Interviewer: What is the target, and where does the binder sit?

Designer: It is YfiO from Enterobacterales, a subunit of the complex that assembles outer membrane proteins. The binder, a nanobody, covers a mostly helical surface where a hydrophobic patch is bordered by charged residues. All the structures and binding effects here come from computation, not measurement.

Interviewer: The target sequence is: MPQSVLFFLKNRLAKYELSVAKFYTKRGAYVAVINRVEQMMRDYPDTEATREALVYMENAYKKLGLTQEADKVASLIAANPA

The starting nanobody is: QVQLVESGGGLVQPGGSLRLSCAASRSISNHFEMGWYRQAPGKERESVASHFAIRYIVYADSVKGRFTISRDNAKNTVYLQMNSLKPEDTAVYYCTTRPSGSLEISWGQGTQVTVSS

Folding the sequences together gives this model.
Amino acid sequence: MPQSVLFFLKNRLAKYELSVAKFYTKRGAYVAVINRVEQMMRDYPDTEATREALVYMENAYKKLGLTQEADKVASLIAANPA
Amino acid sequence: QVQLVESGGGLVQPGGSLRLSCAASRSISNHFEMGWYRQAPGKERESVASHFAIRYIVYADSVKGRFTISRDNAKNTVYLQMNSLKPEDTAVYYCTTRPSGSLEISWGQGTQVTVSS
């Protein structure tokens, strides 16, 4: 598969996964948010959708009271600006 | 259940270097996070360095530029290279790992690092 086609497919898949993470956030399913963003970080690194998803992951950790994990994600966000 | 064993701790002068190693009893290639925490006497454990997924790395502000986390999946080993050590780095250092899809963290027994004149 040509690299340009692979790039577009990965970005589209990552945007879909972001929409799923947003849906879980609205429903308060914070463990599901974290699991989805973990998958995005593995499968779609360095996409804009994955960078945005880190914001949802940080929020999910905060809502679960996992302060140190939330702080780590905040550091990842700072290191990976849009 | 993975077992983690740290090594490489010891006594070192300020400005010195140490390399910590963490051997895992089974494959860690599919673990979401590998990391290092430390605990000084009378303080809470704090995260020092974390390696997420394939390419995401986080350091505590107090160690940025001086410490480097790395891993060798073929050897099931995680490393912490500590340079320009300061007395404030004195602590027990713990290796950690977390499987993908789990919030459960596995901890090693810890290795003492003492930075003193």
């Amino acid at each position: 598969m040509p690299q340009s086609v692979l790039f577009f497919l990965k970005n589209r898949l990552a945007k879909y996964e972001l929409s799923v993470a947003k849906f879980y956030t609205k429903r308060g399913a914070y463990v599901a948010v974290i699991n989805r963003v973990e998958q995005m970080m593995r499968d779609y690194p360095d996409t804009e959708a994955t960078r945005e998803a880190l914001v949802y992951m940080e929020n999910a950790y905060k809502k679960l009271g996992l302060t140190q994990e939330a702080d780590k994600v905040a550091s990842l966000i700072a290191a990976n600006p849009a | 259940q993975v077992q983690l064993v740290e090594s490489g701790g010891g006594l070192v002068q300020p400005g010195g270097s140490l390399r910590l190693s963490c051997a895992a009893s089974r494959s860690i290639s599919n673990h979401f996070e590998m990391g290092w925490y430390r605990q000084a006497p009378g303080k809470e454990r704090e995260s020092v360095a974390s390696h997420f997924a394939i390419r995401y790395i986080v350091y505590a502000d107090s160690v940025k530029g001086r410490f480097t986390i790395s891993r060798d999946n073929a050897k099931n080993t995680v490393y912490l290279q500590m340079n320009s050590l300061k007395p404030e780095d004195t602590a027990v250092y713990y290796c950690t790992t977390r499987p993908s899809g789990s919030l459960e963290i596995s901890w090693g027994q810890g290795t003492q690092v003492t930075v003193s004149s």

What happens with the first replacements, F32Y and F52L?

Designer: F32 in the binder's CDR1 loop rests against target E38, M41 and M57, and F52 in CDR2 against target K72 and L76. The modelled interface deteriorates sharply, leaving no reliable pose. Burying a hydroxyl or losing an aromatic ring could each be responsible.

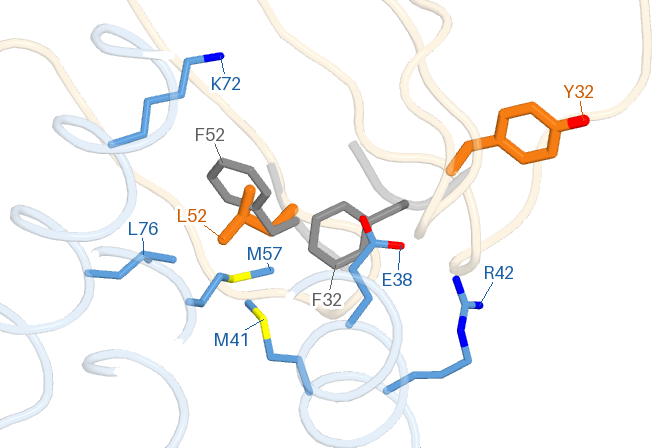
F32Y and F52L are laid onto the earlier pose, with old side chains gray, new ones orange, and target E38, M41, M57, K72 and L76 blue. These views use one predicted model apiece and draw its polar contacts as dashes; the discussion ignores those that don't recur across predictions.

Interviewer: What about Y56E with I105L?

Designer: Y56 in CDR2 covers target M41, P45 and L76, while I105 in CDR3 grazes target E69. This step is predicted to destabilize the complex greatly, and the binder's placement becomes uncertain. A charge probably suits that hydrophobic patch poorly, though its effect isn't isolated.

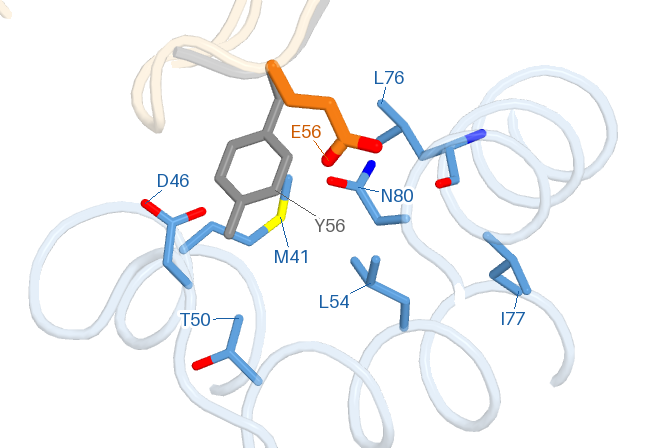
Y56E is overlaid on the earlier pose near target M41, T50, L54 and L76.

Interviewer: And H31Y with S100Q?

Designer: H31 in CDR1 has no consistent contact, and S100 in CDR3 just brushes target E38. The modelled interface is essentially unchanged, so neither replacement is kept. Q100 lies against target R42 and hydrogen-bonds to it, and Y31 grazes it, but these contacts bring no evident gain.

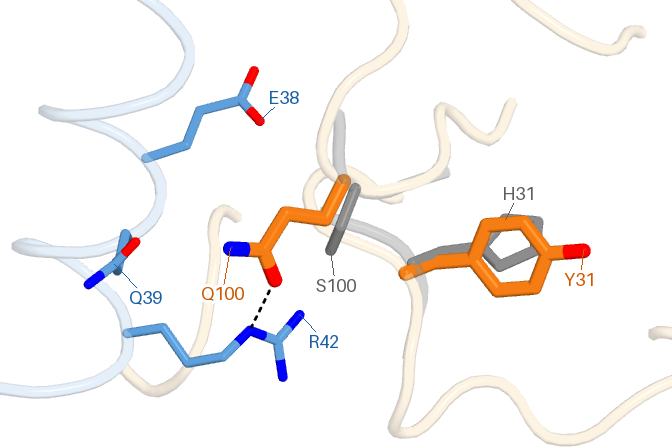
H31Y and S100Q appear with target E38, Q39 and R42.

Interviewer: How do S50E and I57F fare?

Designer: In CDR2, S50 sits against target K72 and hydrogen-bonds to it, while I57 skims target L76. The modelled interface deteriorates. E50 hardly reaches K72, F57 grazes target A79, and binder R45 loses its backbone hydrogen bond to target Q68. Despite its complementary charge, glutamate may be too long here.

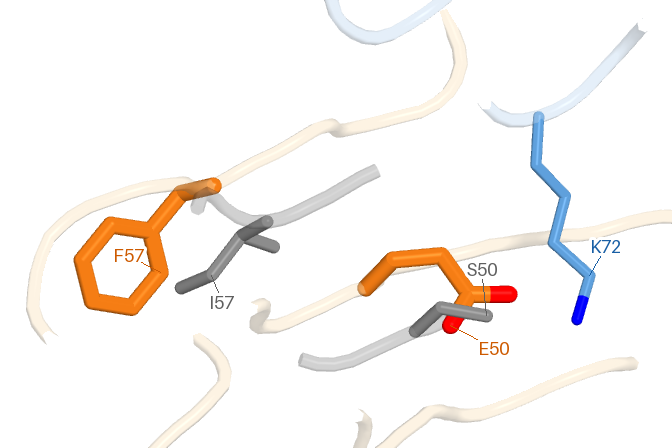
S50E and I57F are shown with target K72.

Interviewer: What do E33Y and R55G do?

Designer: E33 in CDR1 forms a salt bridge with target K72, although it lies near the like-charged target E69. R55 in CDR2 pairs with target D46 and leans on target P45. The prediction is a large destabilization, with no dependable pose, plausibly because both salt bridges go at once.

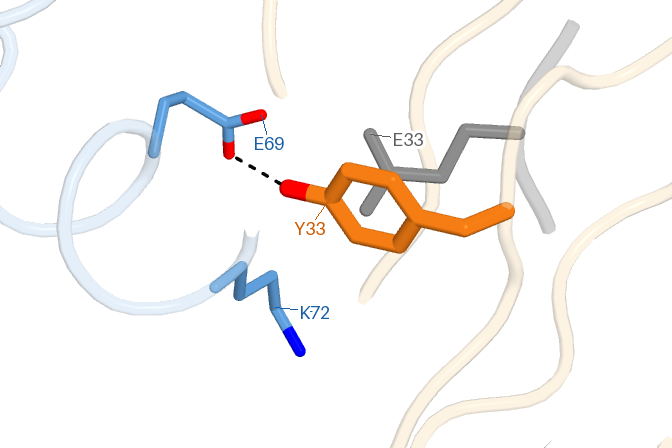
E33Y is shown beside target E69 and K72.

Interviewer: What about R55K and I57W?

Designer: R55 again starts against target P45 and D46, with I57 at the edge of target L76. The modelled interface holds about level, and the starting design stays. K55 preserves the packing and salt bridge, suggesting that either positive side chain serves, while W57 still only grazes L76.

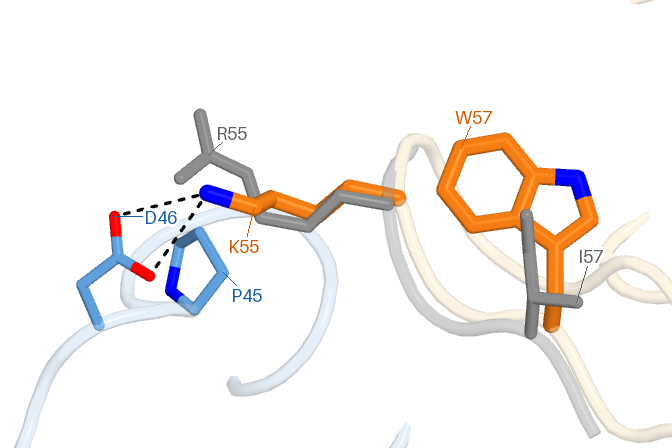
R55K and I57W appear with target P45 and D46.

Interviewer: And Y56W with G101E?

Designer: Y56 lies on target M41, P45 and L76, and G101 in CDR3 makes a backbone hydrogen bond to target E38. The modelled interface improves, making this the best design so far.

W56 keeps tyrosine's contacts, extends to target T50, L54 and N80, and hydrogen-bonds to the M41 backbone. E101 retains the backbone bond and meets target N35. Nearby, binder I54 settles against target R42, and binder R55 bonds to the P45 backbone. The larger indole probably fills the patch better while its NH anchors it, though E101 may contribute too.

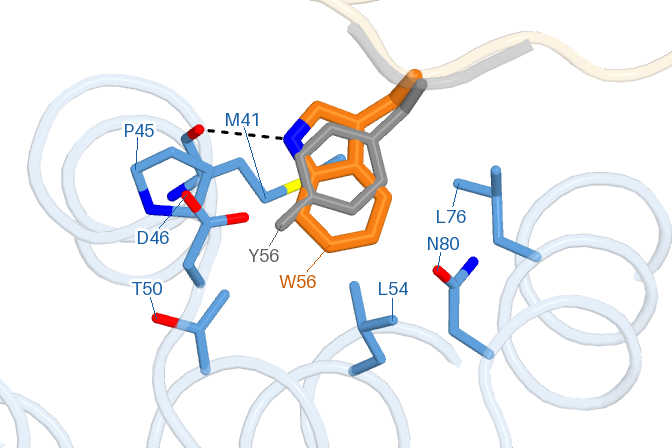
Y56W is shown among target M41, P45, T50, L54, L76 and N80.

Interviewer: From there, what do R55L and S100T do?

Designer: R55 holds target D46 and the P45 backbone, while S100 lightly touches target E38 and R42. The pair is predicted to destabilize the complex. L55 rests on P45 without either polar link, T100 remains peripheral, and binder I54 leaves R42. Since lysine was tolerated earlier, the missing charge is a likely cause.

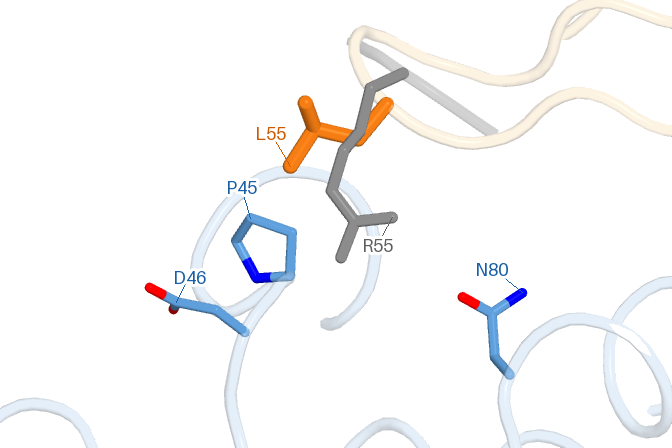
R55L appears beside target P45, D46 and N80.

Interviewer: How about E33D with L103I?

Designer: E33 pairs with target K72, and L103 in CDR3 lies against target L66. The modelled interface deteriorates severely, and no trustworthy pose emerges. Both replacements preserve chemical character, so reach and branching may matter at one or both positions.

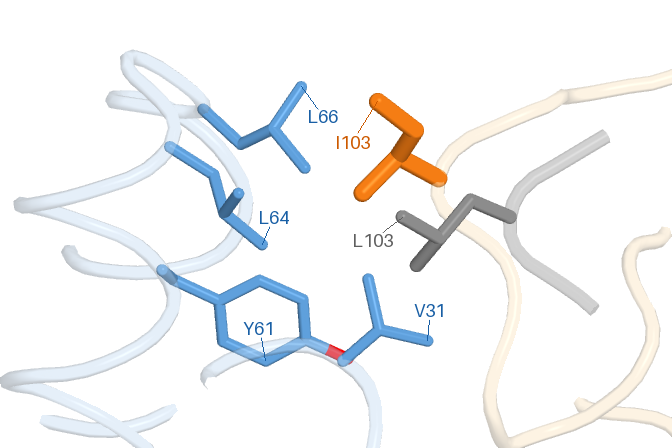
L103I is laid onto the earlier pose near target V31, Y61, L64 and L66.

Interviewer: And E33Y with W56L?

Designer: E33 has its salt bridge to target K72, and W56 spans the patch around target M41 and L76. This is predicted to destabilize the complex greatly, leaving the new contacts uncertain. Tyrosine lacks the charge, and leucine lacks the indole's breadth and hydrogen bond donor, so either could be costly.

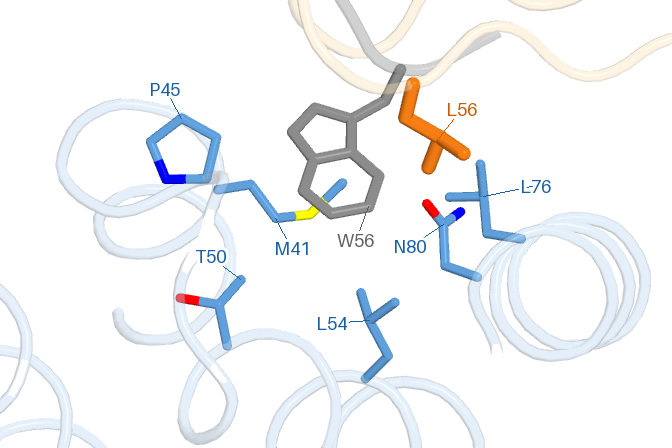
W56L is overlaid on the earlier pose among target M41, P45, L54 and L76.

Interviewer: What happens with I54Y and W56S?

Designer: I54 in CDR2 touches target R42, and W56 occupies that same hydrophobic patch. The modelled interface deteriorates, and the binder adopts a different pose. Y54 now meets target K62, T67, A70 and D71, and both new residues hydrogen-bond to D71. Serine is probably too small to hold the loop in its former place.

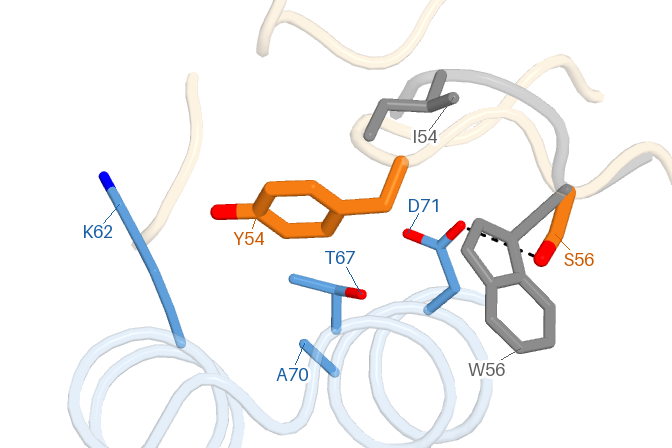
I54Y and W56S appear near target K62, T67, A70 and D71, with the old binder laid onto the new pose.

Interviewer: What about S100Q with L103Q?

Designer: S100 skims target E38 and R42, and L103 contacts target L66. The step is predicted to destabilize the complex. Q100 hydrogen-bonds to R42, but Q103 finds no lasting partner, and binder R98 loses its hydrogen bond to target Y61. S100Q was tolerated in another pairing, which points toward the loss of the hydrophobic leucine.

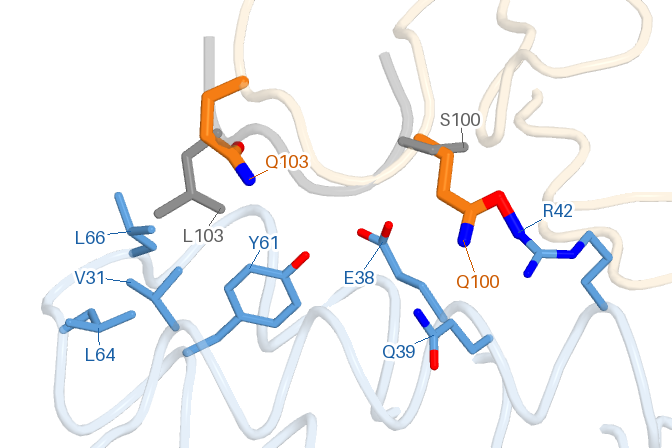
S100Q and L103Q are shown with target E38, R42, Y61 and L66.

Interviewer: And A53G with I105R?

Designer: A53 in CDR2 now rests against target R42, while I105 scarcely reaches target E69. These replacements are predicted to stabilize the complex, and both carry forward. R105 forms a salt bridge with E69, despite the positive target K72 nearby. G53 has no regular contact, binder I54 leaves R42, and binder R55 loses its bond to the target P45 backbone. The new charge pair may outweigh those losses, although glycine's flexibility could also help.

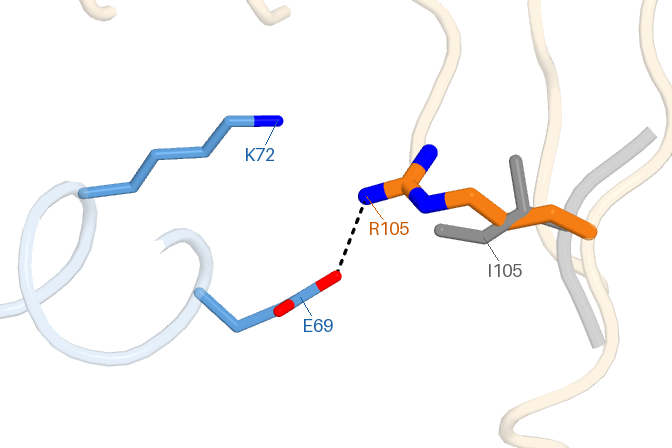
I105R appears with target E69 and K72.

Interviewer: How do F32Y and S50E behave together?

Designer: F32 sits against target E38, M41 and M57, and S50 hydrogen-bonds to target K72. The modelled interface deteriorates drastically, with no reliable placement. Each replacement has appeared in an unfavorable pair before, so both positions may have little room for a larger side chain.

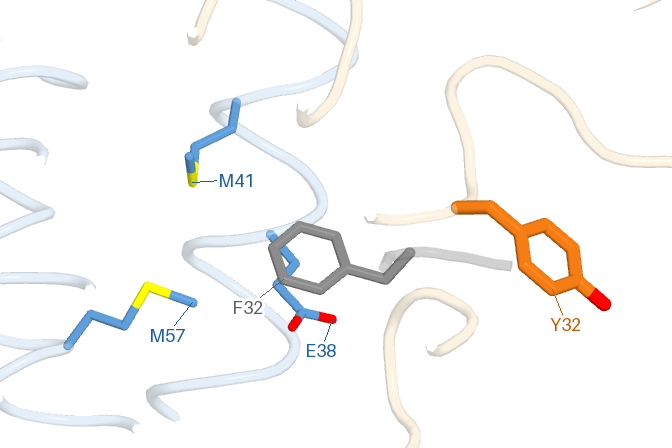
F32Y is shown among target E38, M41 and M57.

Interviewer: What about S50A and L103F?

Designer: S50 bonds to target K72, and L103 leans on target L66. Here the modelled interface deteriorates, even though binder S100 gains a hydrogen bond to target R42. A50, lacking the hydroxyl, only brushes K72, while F103 meets target V31 and I34 instead of L66. The lost bond or the ring's different fit could explain it.

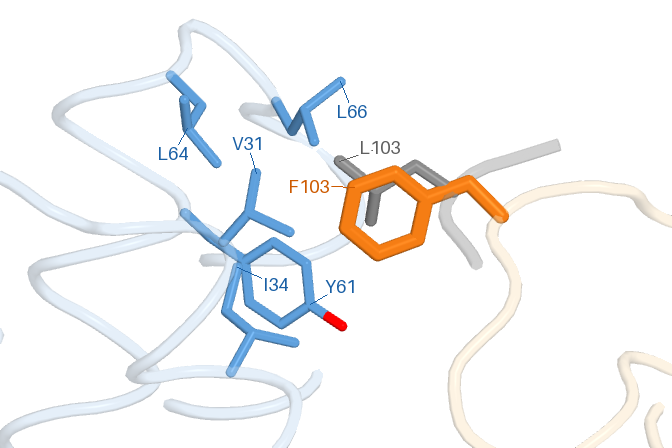
L103F appears with target V31, I34, Y61, L64 and L66.

Interviewer: And I57V with R98G?

Designer: I57 grazes target L76, while R98 in CDR3 makes a salt bridge to target E38 and a hydrogen bond to target Y61. The pair is predicted to destabilize the complex greatly. V57 behaves like isoleucine, but G98 loses both links, and binder E101 lets go of target N35 and E38. New contacts from binder P99 to target E69 and binder L103 to target L64 don't compensate. The arginine probably helps position the whole loop.

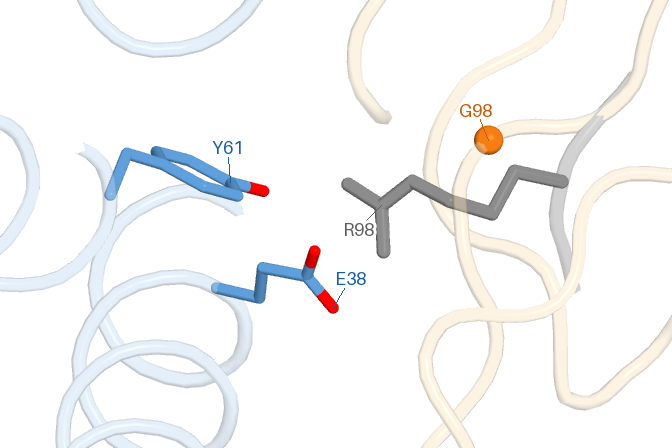
R98G is shown with target E38 and Y61.

Interviewer: What do I54G and S100Y do?

Designer: I54 by now has no consistent partner, and S100 just reaches target E38. The modelled interface improves, giving a new best design so far. G54 stays out of contact, while Y100 lies against target E38 and R42. Binder E101 gains a hydrogen bond to target Q39, and binder Y37 and F52 gain packing against target K72 and M41, respectively. The ring plausibly offers those long charged side chains a broad surface, though G54 may also ease CDR2's fit.

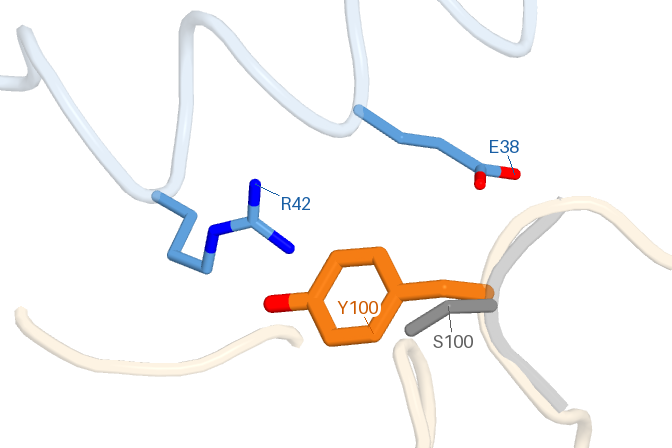
S100Y appears beside target E38 and R42.

Interviewer: How about F32Y with R98F?

Designer: F32 contacts target E38, M41 and M57, and R98 links target E38 and Y61. The modelled interface deteriorates steeply. Y32 has no persistent contact, and F98 rests on target Y61 and E69 without arginine's polar bonds. Binder Y100 leaves target R42, and binder E101 loses its bonds to target E38 and Q39. The network around E38 seems to unravel, though the replacements' shares can't be separated.

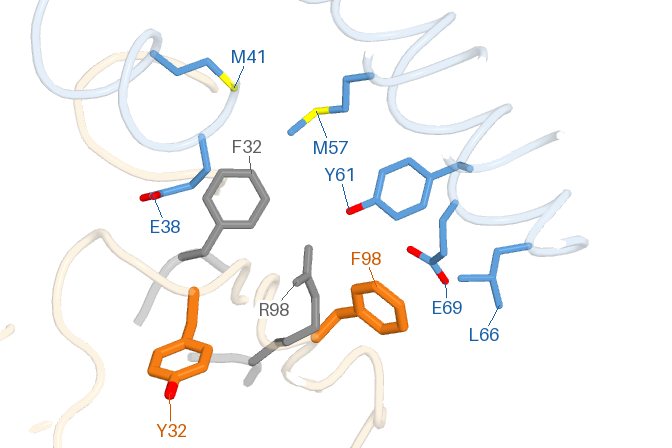
F32Y and R98F are shown with target E38, M41, M57, Y61 and E69.

Interviewer: And Y100G with E101L?

Designer: Y100 covers target E38 and R42, while E101 touches target N35 and bonds to target E38 and Q39. This step is predicted to destabilize the complex. G100 hardly meets E38, and L101 makes backbone bonds to N35 and E38 but none to Q39. Binder F52, R55 and L103 lose contacts with target K72, N80 and L66, respectively. The framework gains hydrogen bonds to target Q68 and E69, apparently too little to offset those losses.

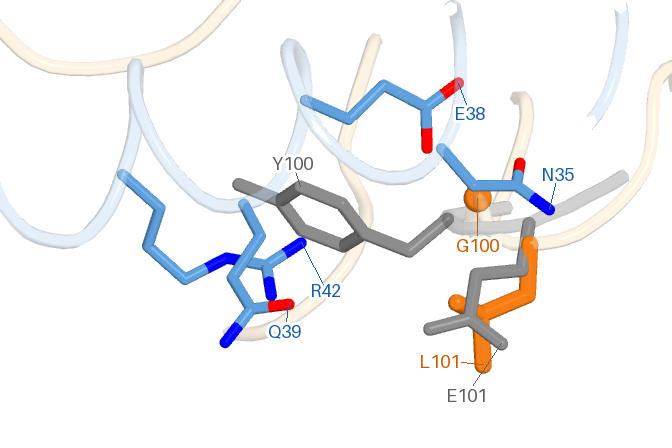
Y100G and E101L appear with target N35, E38, Q39 and R42.

Interviewer: Which design comes out best overall?

Designer: The one carrying A53G, I54G, Y56W, S100Y, G101E and I105R. Its modelled interface improves greatly on the start and is predicted with confidence. Its sequence is: QVQLVESGGGLVQPGGSLRLSCAASRSISNHFEMGWYRQAPGKERESVASHFGGRWIVYADSVKGRFTISRDNAKNTVYLQMNSLKPEDTAVYYCTTRPYESLERSWGQGTQVTVSS

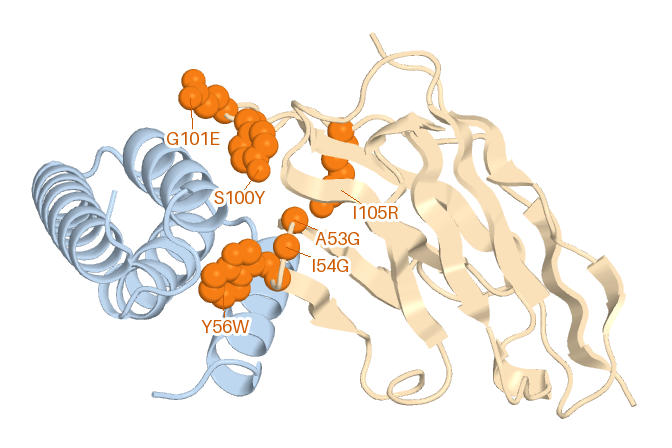
The final complex shows the target in pale blue and the binder in pale orange, with side chains changed from the start as orange spheres.

Interviewer: So what does this target want from a binder?

Designer: The predictions favor an aromatic core, with binder W56 across the patch around target M41 and L76, and phenylalanines at binder positions 32 and 52. Around it they favor complementary charges: binder E33 with target K72, a positive residue at 55 with target D46, R98 with target E38, and R105 with target E69. The binder's small, polar S50 supports target K72, its Y100 and E101 engage the helix around target E38, and its L103 fits target L66.

Because replacements came in pairs, these individual preferences are inferences. Binder position 57 appears tolerant, and glycine is accommodated at 53 and 54. The predictions argue against adding a hydroxyl at 32, shrinking or charging 56, swapping out S50 or L103, and shortening or removing the side chains that form the salt bridges.